# Substitutions in a minibinder against a Rhodobacterales DUF1795 protein

The target is a DUF1795 domain-containing protein from Rhodobacterales.

Target sequence: MFVFNEGTLDLPDSWKDQTINVISSTAAMEPGLTVSITRDTLPWGMGFSEYVEDQIKQIEDALDEFKLMGRKPATLSRAAAYEIECSWKAKQGPIHQIITTIQLADNRAMVITASVPGAMTPSQQTEVRRIVSTLNLQPRRS

Starting minibinder sequence: GKTADVRQPIYFSDGGRLEVLVRATVPADTNKLELEALDFRYFPGTDEALARQLSSKEGVEDFLETNLTLFFIRRANR

A model of the two together, with the target as the first chain:
């Protein structure tokens, strides 16, 4: 069953939801804070810890002037998760990100990426972590 | 190097939608991600600043680099 904002569809199992959601702050927080939600499937035989290490290596290799500022395990909505904080240099200037990867059922992952051009203020970092901490996964979706 | 052309719809909380065809390249010599928006169509929602950013190729590419680089790195390396 595929669920979206307006309702549901009964799709064959071979069909995949490729939705990317992007949420931008327009509130009293400083402009520029954006949150994206993406999804991935772990390579066959790869555990979650290995997946996260591979993710870190790939972004370290592929992003210009990448700096890992912090990393830690977490638990979100009773699921294993992992947070990294990083900066790197995009074509238009520095980017500061907090990337939280959450282990889902059926060899899947959800990635919540908070991004700011330049540097995140301490207030933005706190709000990002608060927002991520409110994640509520719906159990037994399949 | 590795390259992938990824067609990706992106949905914004303001009701907007971006349909984009992205060429994600990880050149063998540098191993650094390069993104190009080969084509795009933006359907605006209520956020006017976002609409201004997503009205040009350069603005779309900046958005992708700022927000979705990990996603495209994963796709290029599959």
């Amino acid at each position: 069953m595929f669920v979206f904002n307006e309702g549901t569809l009964d799709l064959p199992d071979s069909w995949k939801d490729q939705t990317i959601n992007v949420i931008s702050s327009t509130a009293a927080m400083e402009p520029g804070l954006t949150v994206s939600i993406t999804r991935d499937t772990l390579p066959w035989g790869m555990g979650f810890s290995e997946y996260v290490e591979d993710q870190i290596k790939q972004i370290e290799d592929a992003l210009d002037e990448f700096k890992l500022m912090g990393r830690k395990p977490a638990t979100l909505s009773r699921a294993a998760a992992y947070e990294i904080e990083c900066s790197w240099k995009a074509k238009q200037g520095p980017i500061h990100q907090i990337i939280t990867t959450i282990q889902l059922a059926d060899n899947r992952a959800m990635v919540i990426t908070a991004s700011v051009p330049g540097a995140m203020t301490p207030s933005q970092q706190t709000e990002v972590r608060r927002i991520v901490s409110t994640l509520n996964l719906q159990p037994r979706r399949s | 190097g590795k390259t992938a052309d990824v067609r990706q719809p992106i949905y914004f909380s303001d009701g907007g939608r971006l349909e984009v065809l992205v060429r994600a390249t990880v050149p063998a010599d540098t191993n650094k991600l390069e993104l190009e928006a080969l084509d795009f169509r933006y359907f605006p929602g209520t956020d006017e600043a976002l609409a201004r950013q997503l009205s040009s190729k350069e603005g779309v590419e900046d958005f992708l680099e700022t927000n979705l680089t990990l996603f495209f790195i994963r796709r290029a390396n599959r």

All structures and binding effects described here come from computation, and none has been measured.

## L68Y

The starting design is the first reference, the best design so far on which each mutant is built. Its L68, in helix 2, rests against target I20. With tyrosine there, predicted association with the target is strongly disfavored, and the reference stays.

Y68 keeps the contact with target I20 and also reaches target V22, S36 and T38, while binder R74 stops packing against target Q58. The ring may be too bulky for the space between the helix and the target's strands, so touching more residues need not mean fitting better.

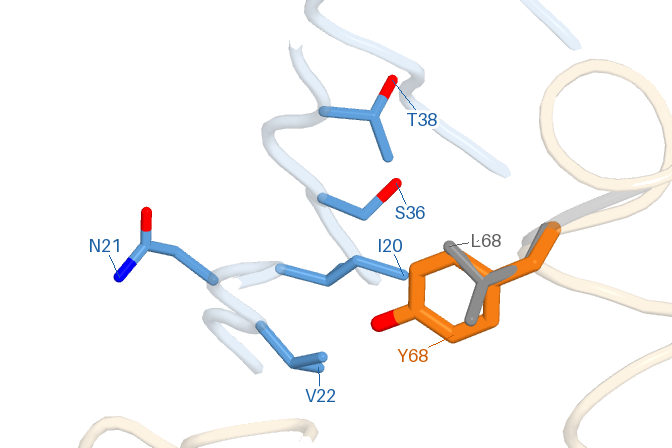
L68Y, with the old side chain in gray, the new one in orange, and target I20, V22, S36 and T38 in blue. Here and below, any dashes link polar atoms that lie close in one sampled model; the text counts only contacts that most of the models share.

## R78Q

R78, the binder's last residue, forms a salt bridge with target D40. Against the reference, R78Q is predicted to leave binding about the same, and it is not kept.

Q78 only grazes target D40. A salt bridge at a mobile, solvated chain end is probably worth little, particularly when binder R74 and R75 pair with the same aspartate.

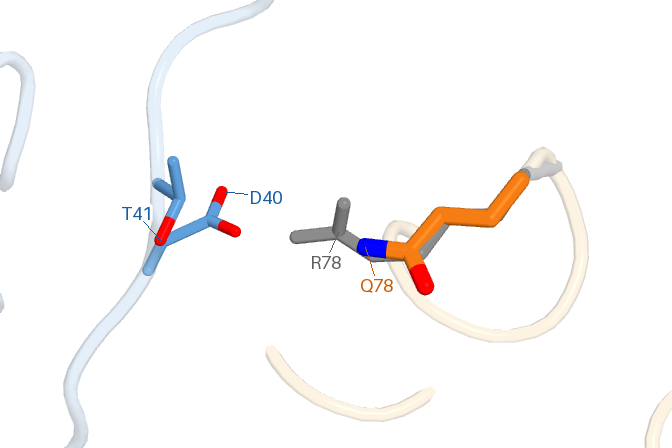
R78Q beside target D40 and T41.

## T66I/L68Y

In helix 2, binder T66 lies against target I95, and its backbone hydrogen-bonds to target Q97 and S115. Binder L68 touches target I20. The computed effect of the pair on binding is very unfavorable, so neither substitution is retained.

I66 adds a contact with target Q92 but loses the bond to target S115. Y68 again spreads across the target's strands, and binder I10 loses touch with target V22. Tyrosine alone already causes a large setback. Isoleucine does not rescue it, and its own effect remains unclear.

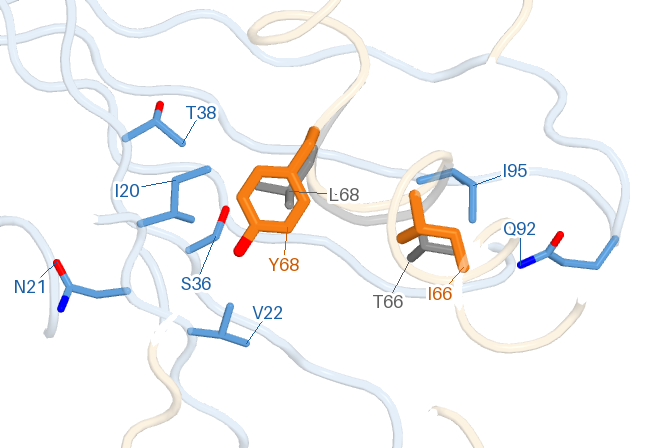
T66I/L68Y with target I20, V22, S36, T38, Q92 and I95.

## Y11D/R74Q

Binder Y11, in strand 1, touches target T19 and pairs its backbone with target I20 and V22. In helix 2, binder R74 forms salt bridges with target D40 and D54, lies against target Y51, Q55 and Q58, and hydrogen-bonds to that glutamine. The mutant's predicted association is favored over the reference, and it becomes the new reference with both substitutions.

D11 preserves the contacts of the tyrosine. Q74 replaces the arginine's network with a hydrogen bond to target Y51. Elsewhere, binder N77 gains a hydrogen bond to target Q58, and binder K32 settles against target L63. These contacts do not readily explain the gain, and neither substitution can be credited alone.

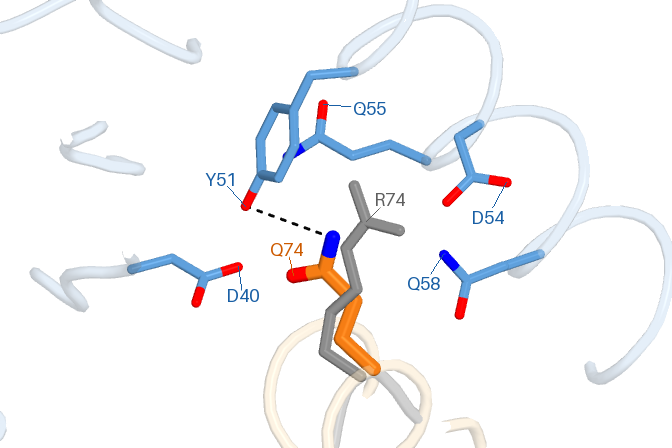
R74Q among target D40, Y51, D54, Q55 and Q58.

## N31H

N31, in a binder loop, hydrogen-bonds to the backbone of target D61. N31H is predicted to bind about as well as the reference, which stays in place.

H31 makes only glancing contact with target D61 and A62, and the neighboring binder K32 loses several contacts with that stretch. These loop interactions appear to contribute little.

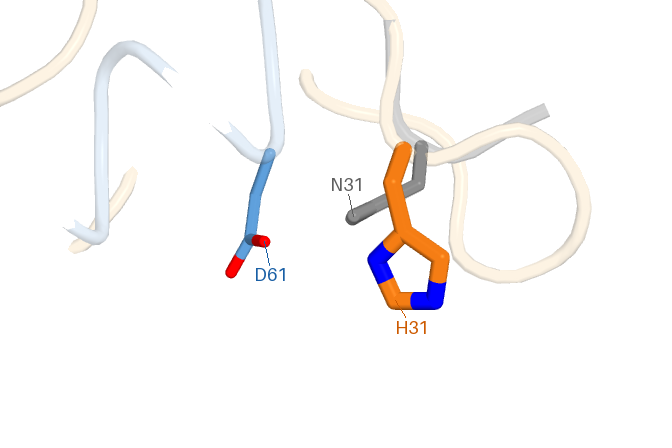
N31H next to target D61.

## L70F/F71I

These neighbors in binder helix 2 face different surfaces: L70 meets Q55 and I59 on a target helix, while F71 meets I20 and T38 on the target's strands. The modelled effect on binding is strongly unfavorable, and the mutant is set aside.

F70 reaches target V111 as well, whereas I71 merely brushes target I20 and R39. Binder Q74 gains a hydrogen bond to target D40, and binder K32 lets go of target L63. Lost aromatic packing at 71, crowding at 70, or both could be responsible.

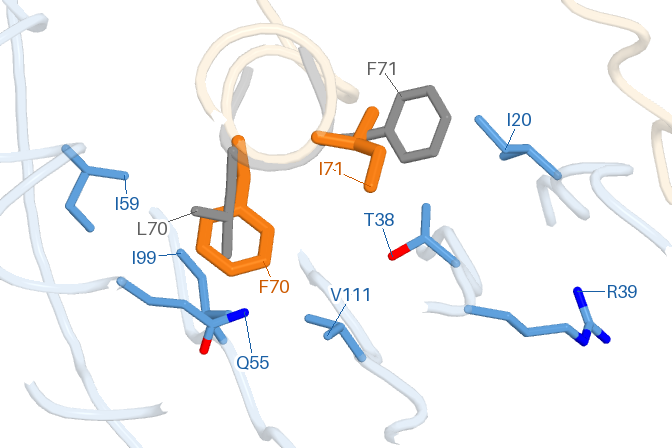
L70F/F71I with target I20, T38, R39, Q55, I59 and V111.

## K32H

The binder's loop residue K32 hydrogen-bonds to the backbone of target D61 and L63 and lies along target A62, L63 and D64. With histidine, predicted association is on par with the reference, so lysine stays.

H32 makes a backbone-to-backbone hydrogen bond with target A62. New contacts also link binder V26 to target A62, binder N31 to target D64, and binder T69 to target Q97. The loop seems able to trade one set of contacts for another of similar value.

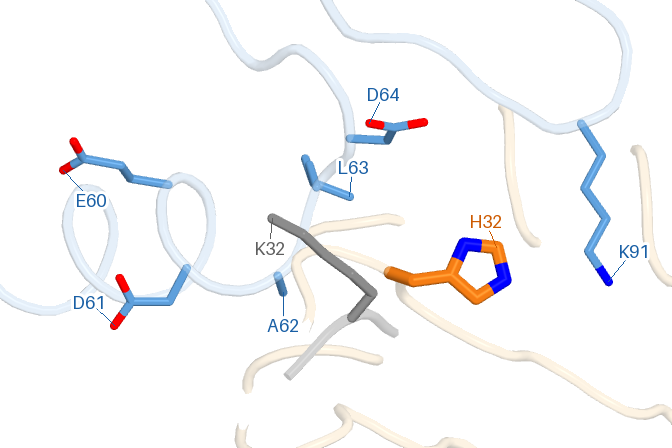
K32H near target E60 through D64 and K91.

## F71K

Binder F71 sets its ring against target I20 and T38. F71K is predicted to make a poorer binder than the reference and is dropped.

K71 touches the same residues, while binder K32 loses its hold on target L63. A flexible, charged chain probably covers this largely nonpolar patch less well than a flat ring.

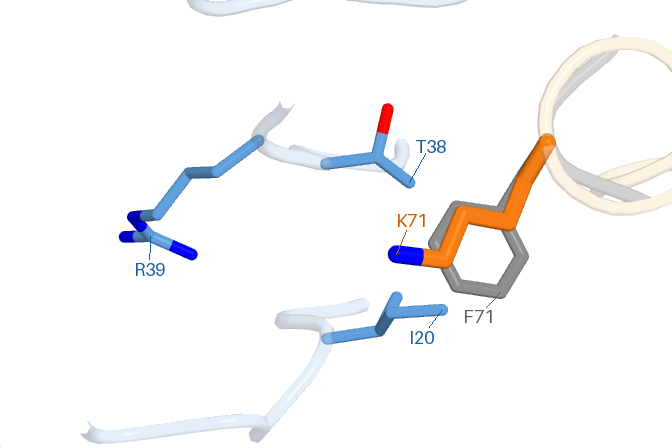
F71K facing target I20, T38 and R39.

## F71W

Here a larger aromatic residue replaces binder F71 over target I20 and T38. The computed effect on binding is unfavorable, and phenylalanine remains.

W71 keeps both contacts, and binder T69 gains a hydrogen bond to target Q97, so the contacts alone do not explain the decline. Together with the lysine result, it suggests that the site prefers phenylalanine's size and shape as well as its nonpolar character.

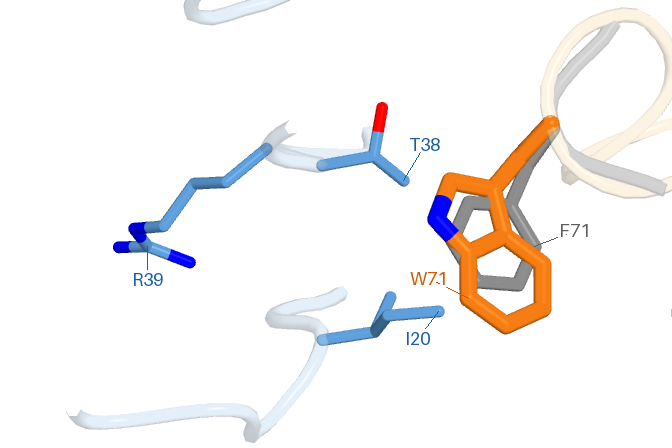
F71W facing target I20, T38 and R39.

## I73V

I73, in binder helix 2, nestles against target Q58, I59, A62 and L63. For the mutant carrying I73V, modelled association roughly matches the reference, which is unchanged.

V73 keeps all but target L63. Binder T69 gains a hydrogen bond to target Q97, while binder K32 and E65 lose theirs to target L63 and K91, respectively. The shorter branched side chain apparently preserves enough of the nonpolar packing.

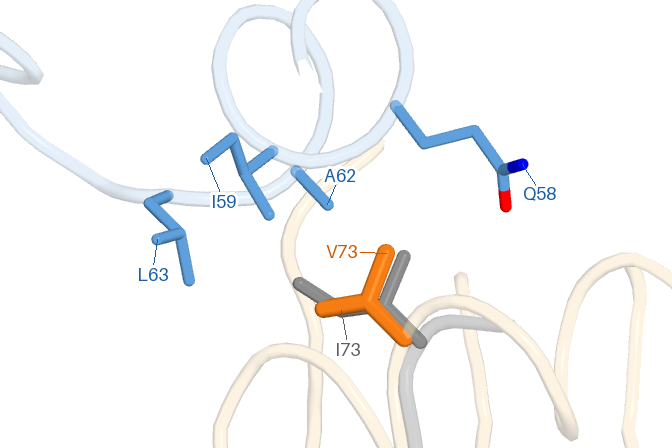
I73V against target Q58, I59, A62 and L63.

## Q8L

Q8, in binder strand 1, hydrogen-bonds to the backbone of target Q18 and touches target I20. Against the reference, Q8L is predicted to weaken binding, and it is not adopted.

L8 still meets target I20, but its side chain cannot form a hydrogen bond. Losing that polar anchor at the end of the paired strands is the likely cost.

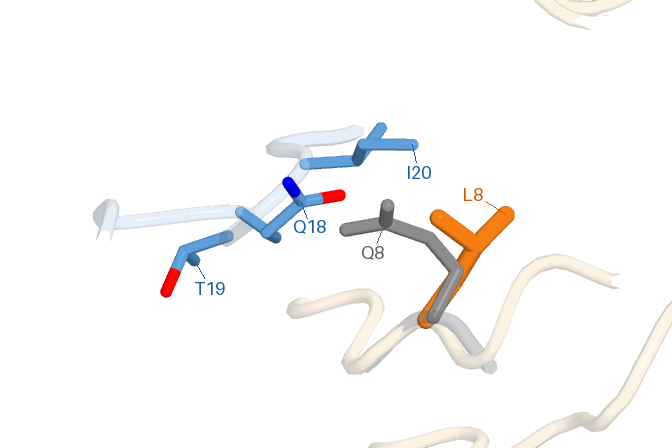
Q8L alongside target Q18, T19 and I20.

## L68T/R78K

Binder L68 contacts target I20, and binder R78 pairs with target D40. The predicted effect of L68T/R78K on binding is unfavorable, so the reference stands.

T68 still touches target I20 and K78 keeps the salt bridge, though binder K32 no longer rests against target L63. Because position 78 tolerates glutamine, suspicion falls on threonine, which is smaller, more polar and less suited to a helix than leucine. It is not tested alone, however.

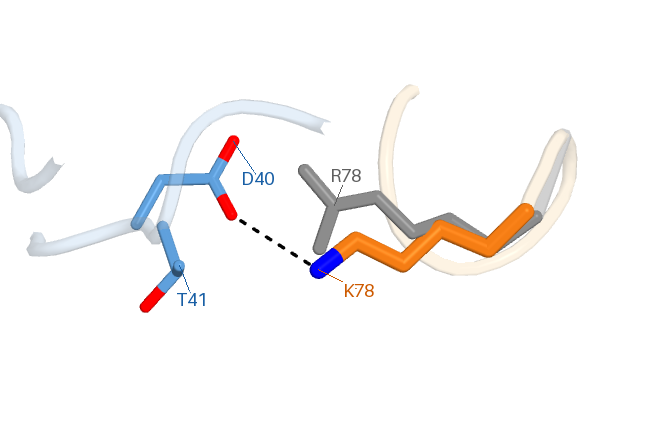
R78K beside target D40 and T41.

## N31G

This substitution removes the side chain of binder N31, the loop residue that hydrogen-bonds to the backbone of target D61. Predicted association is favored over the reference, and N31G joins Y11D/R74Q in the new reference.

G31 has only faint contact with target D61 and A62, and binder K32 loses its contacts with target L63, so no added interaction explains the gain. Histidine also gives up the hydrogen bond, but without benefit. Glycine may help by allowing a backbone conformation that relaxes the loop.

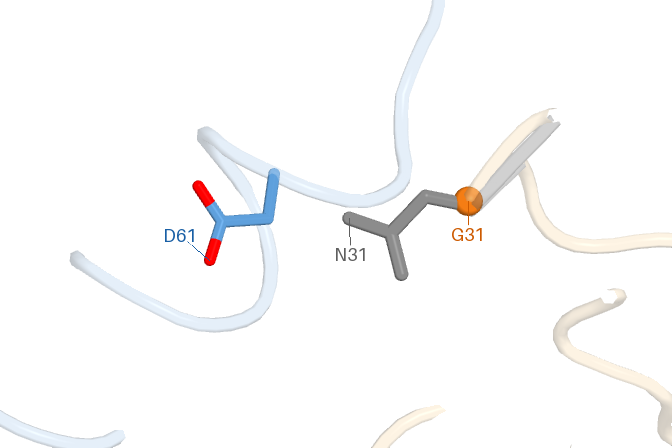
N31G next to target D61.

## F63D/I73K

In helix 2, binder F63 covers target V22, and binder I73 fits against target Q58, I59, A62 and L63. F63D/I73K is predicted to make a far poorer binder than the reference and is discarded.

D63 has no lasting target contact, and K73 retains only target A62. Binder K32, T66 and L70 also lose contacts with target D61, S115 and Q55, respectively. Charges probably suit these nonpolar surfaces badly, though the share of each substitution is unknown.

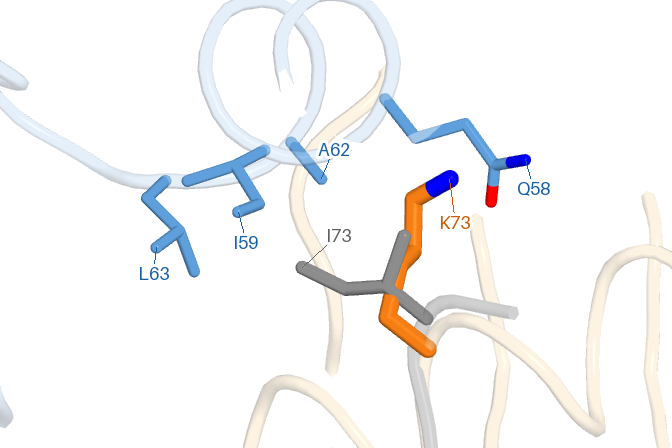
I73K with target Q58, I59, A62 and L63.

## I10Y

I10, in binder strand 1, sits against target I20 and V22. The computed effect of I10Y on binding is very unfavorable, and isoleucine stays.

Y10 touches only target I20. Binder S13 loses its backbone hydrogen bond with target V22, binder D11 loses contact with target T19, and binder N67 trades packing for a hydrogen bond at target T34. The larger ring likely disturbs the pairing between the binder and target strands.

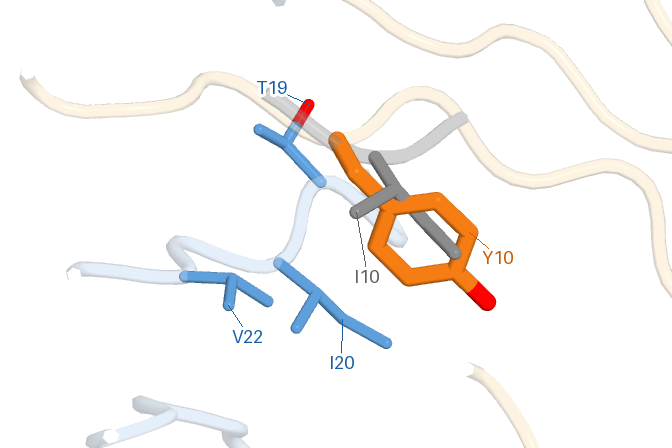
I10Y alongside target T19, I20 and V22.

## E65A/N77D

Binder E65, in helix 2, lies against target W88, A90 and K91 and hydrogen-bonds to that lysine's backbone. Farther along, binder N77 touches and hydrogen-bonds to target Q58. The mutant's modelled association is disfavored relative to the reference, so neither substitution is kept.

A65 scarcely reaches target W88, and D77 keeps the hydrogen bond but not the packing. Binder T66 also loses its bond to target S115. The vanished glutamate contacts are a plausible cause, but the new charge at 77 could contribute.

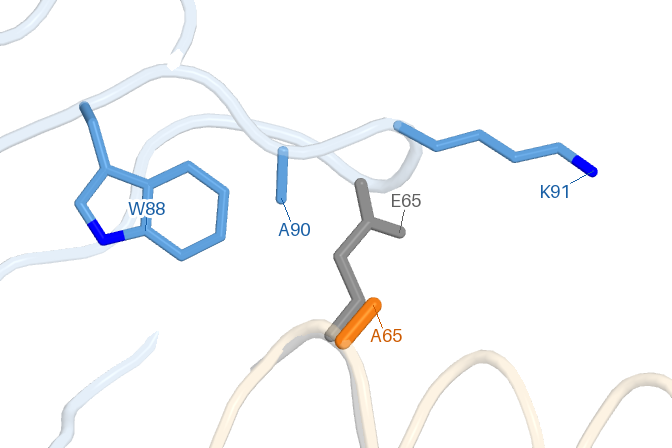
E65A near target W88, A90 and K91.

## T69A

T69, in binder helix 2, contacts target L63 and W88. Against the reference, T69A is predicted to make a better binder, and it is carried forward.

A69 keeps only target W88, and binder T66 loses its backbone bond to target S115, so the contacts do not account for the gain. Alanine favors helices and avoids placing a hydroxyl beside nonpolar residues, either of which could help.

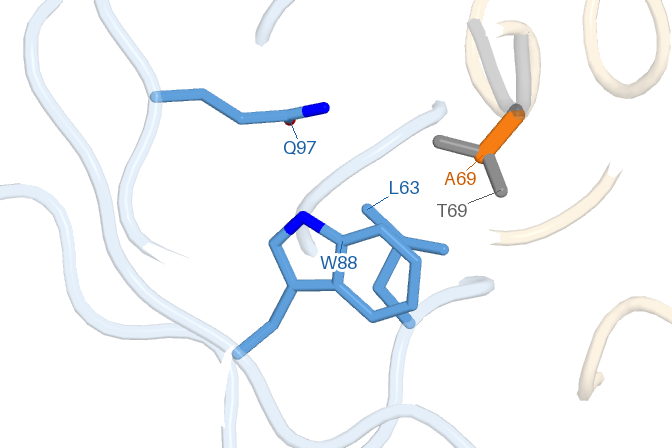
T69A with target L63, W88 and Q97.

## Y11D/N31G/T69A/R74Q

The best design overall carries these four substitutions. It is predicted to bind far better than the starting design, and its interface is modelled with confidence.

Final sequence: GKTADVRQPIDFSDGGRLEVLVRATVPADTGKLELEALDFRYFPGTDEALARQLSSKEGVEDFLETNLALFFIQRANR

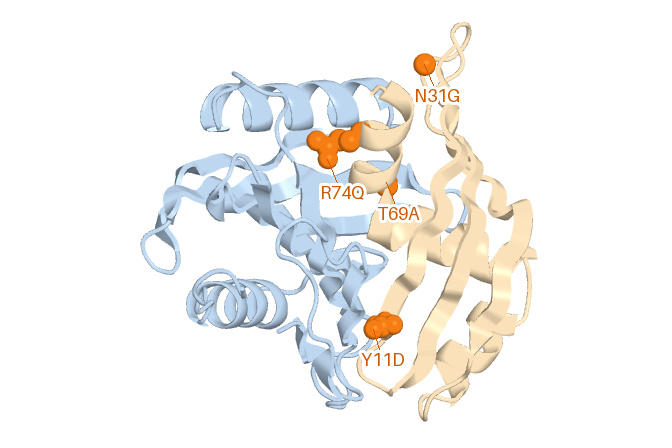
The final complex, with the target in pale blue, the binder in pale orange, and the side chains that differ from the start as orange spheres.

## What this target wants from a binder

The predictions favor a binder strand that pairs its backbone with target I20 and V22. Along that strand, they prefer a hydrogen-bonding glutamine at 8 and a compact isoleucine at 10. Position 11 keeps the pairing with either tyrosine or aspartate.

Binder helix 2 carries much of the remaining interface, where the predictions favor closely sized nonpolar side chains: leucine at 68, phenylalanine at 71, isoleucine or valine at 73, and a small alanine at 69 against target W88. Binder F63, E65 and L70 also look worth keeping, although that evidence comes from double mutants. Likewise, Q74 is favored only as tested, together with D11.

At the edges, the predictions favor glycine at binder position 31 and tolerate histidine at 32 or glutamine at 78. They argue against tyrosine at 10 or 68, tryptophan at 71, and charges on the nonpolar contact face. Extra contacts and salt bridges are a poor guide here, since every favored mutant gives up some interactions.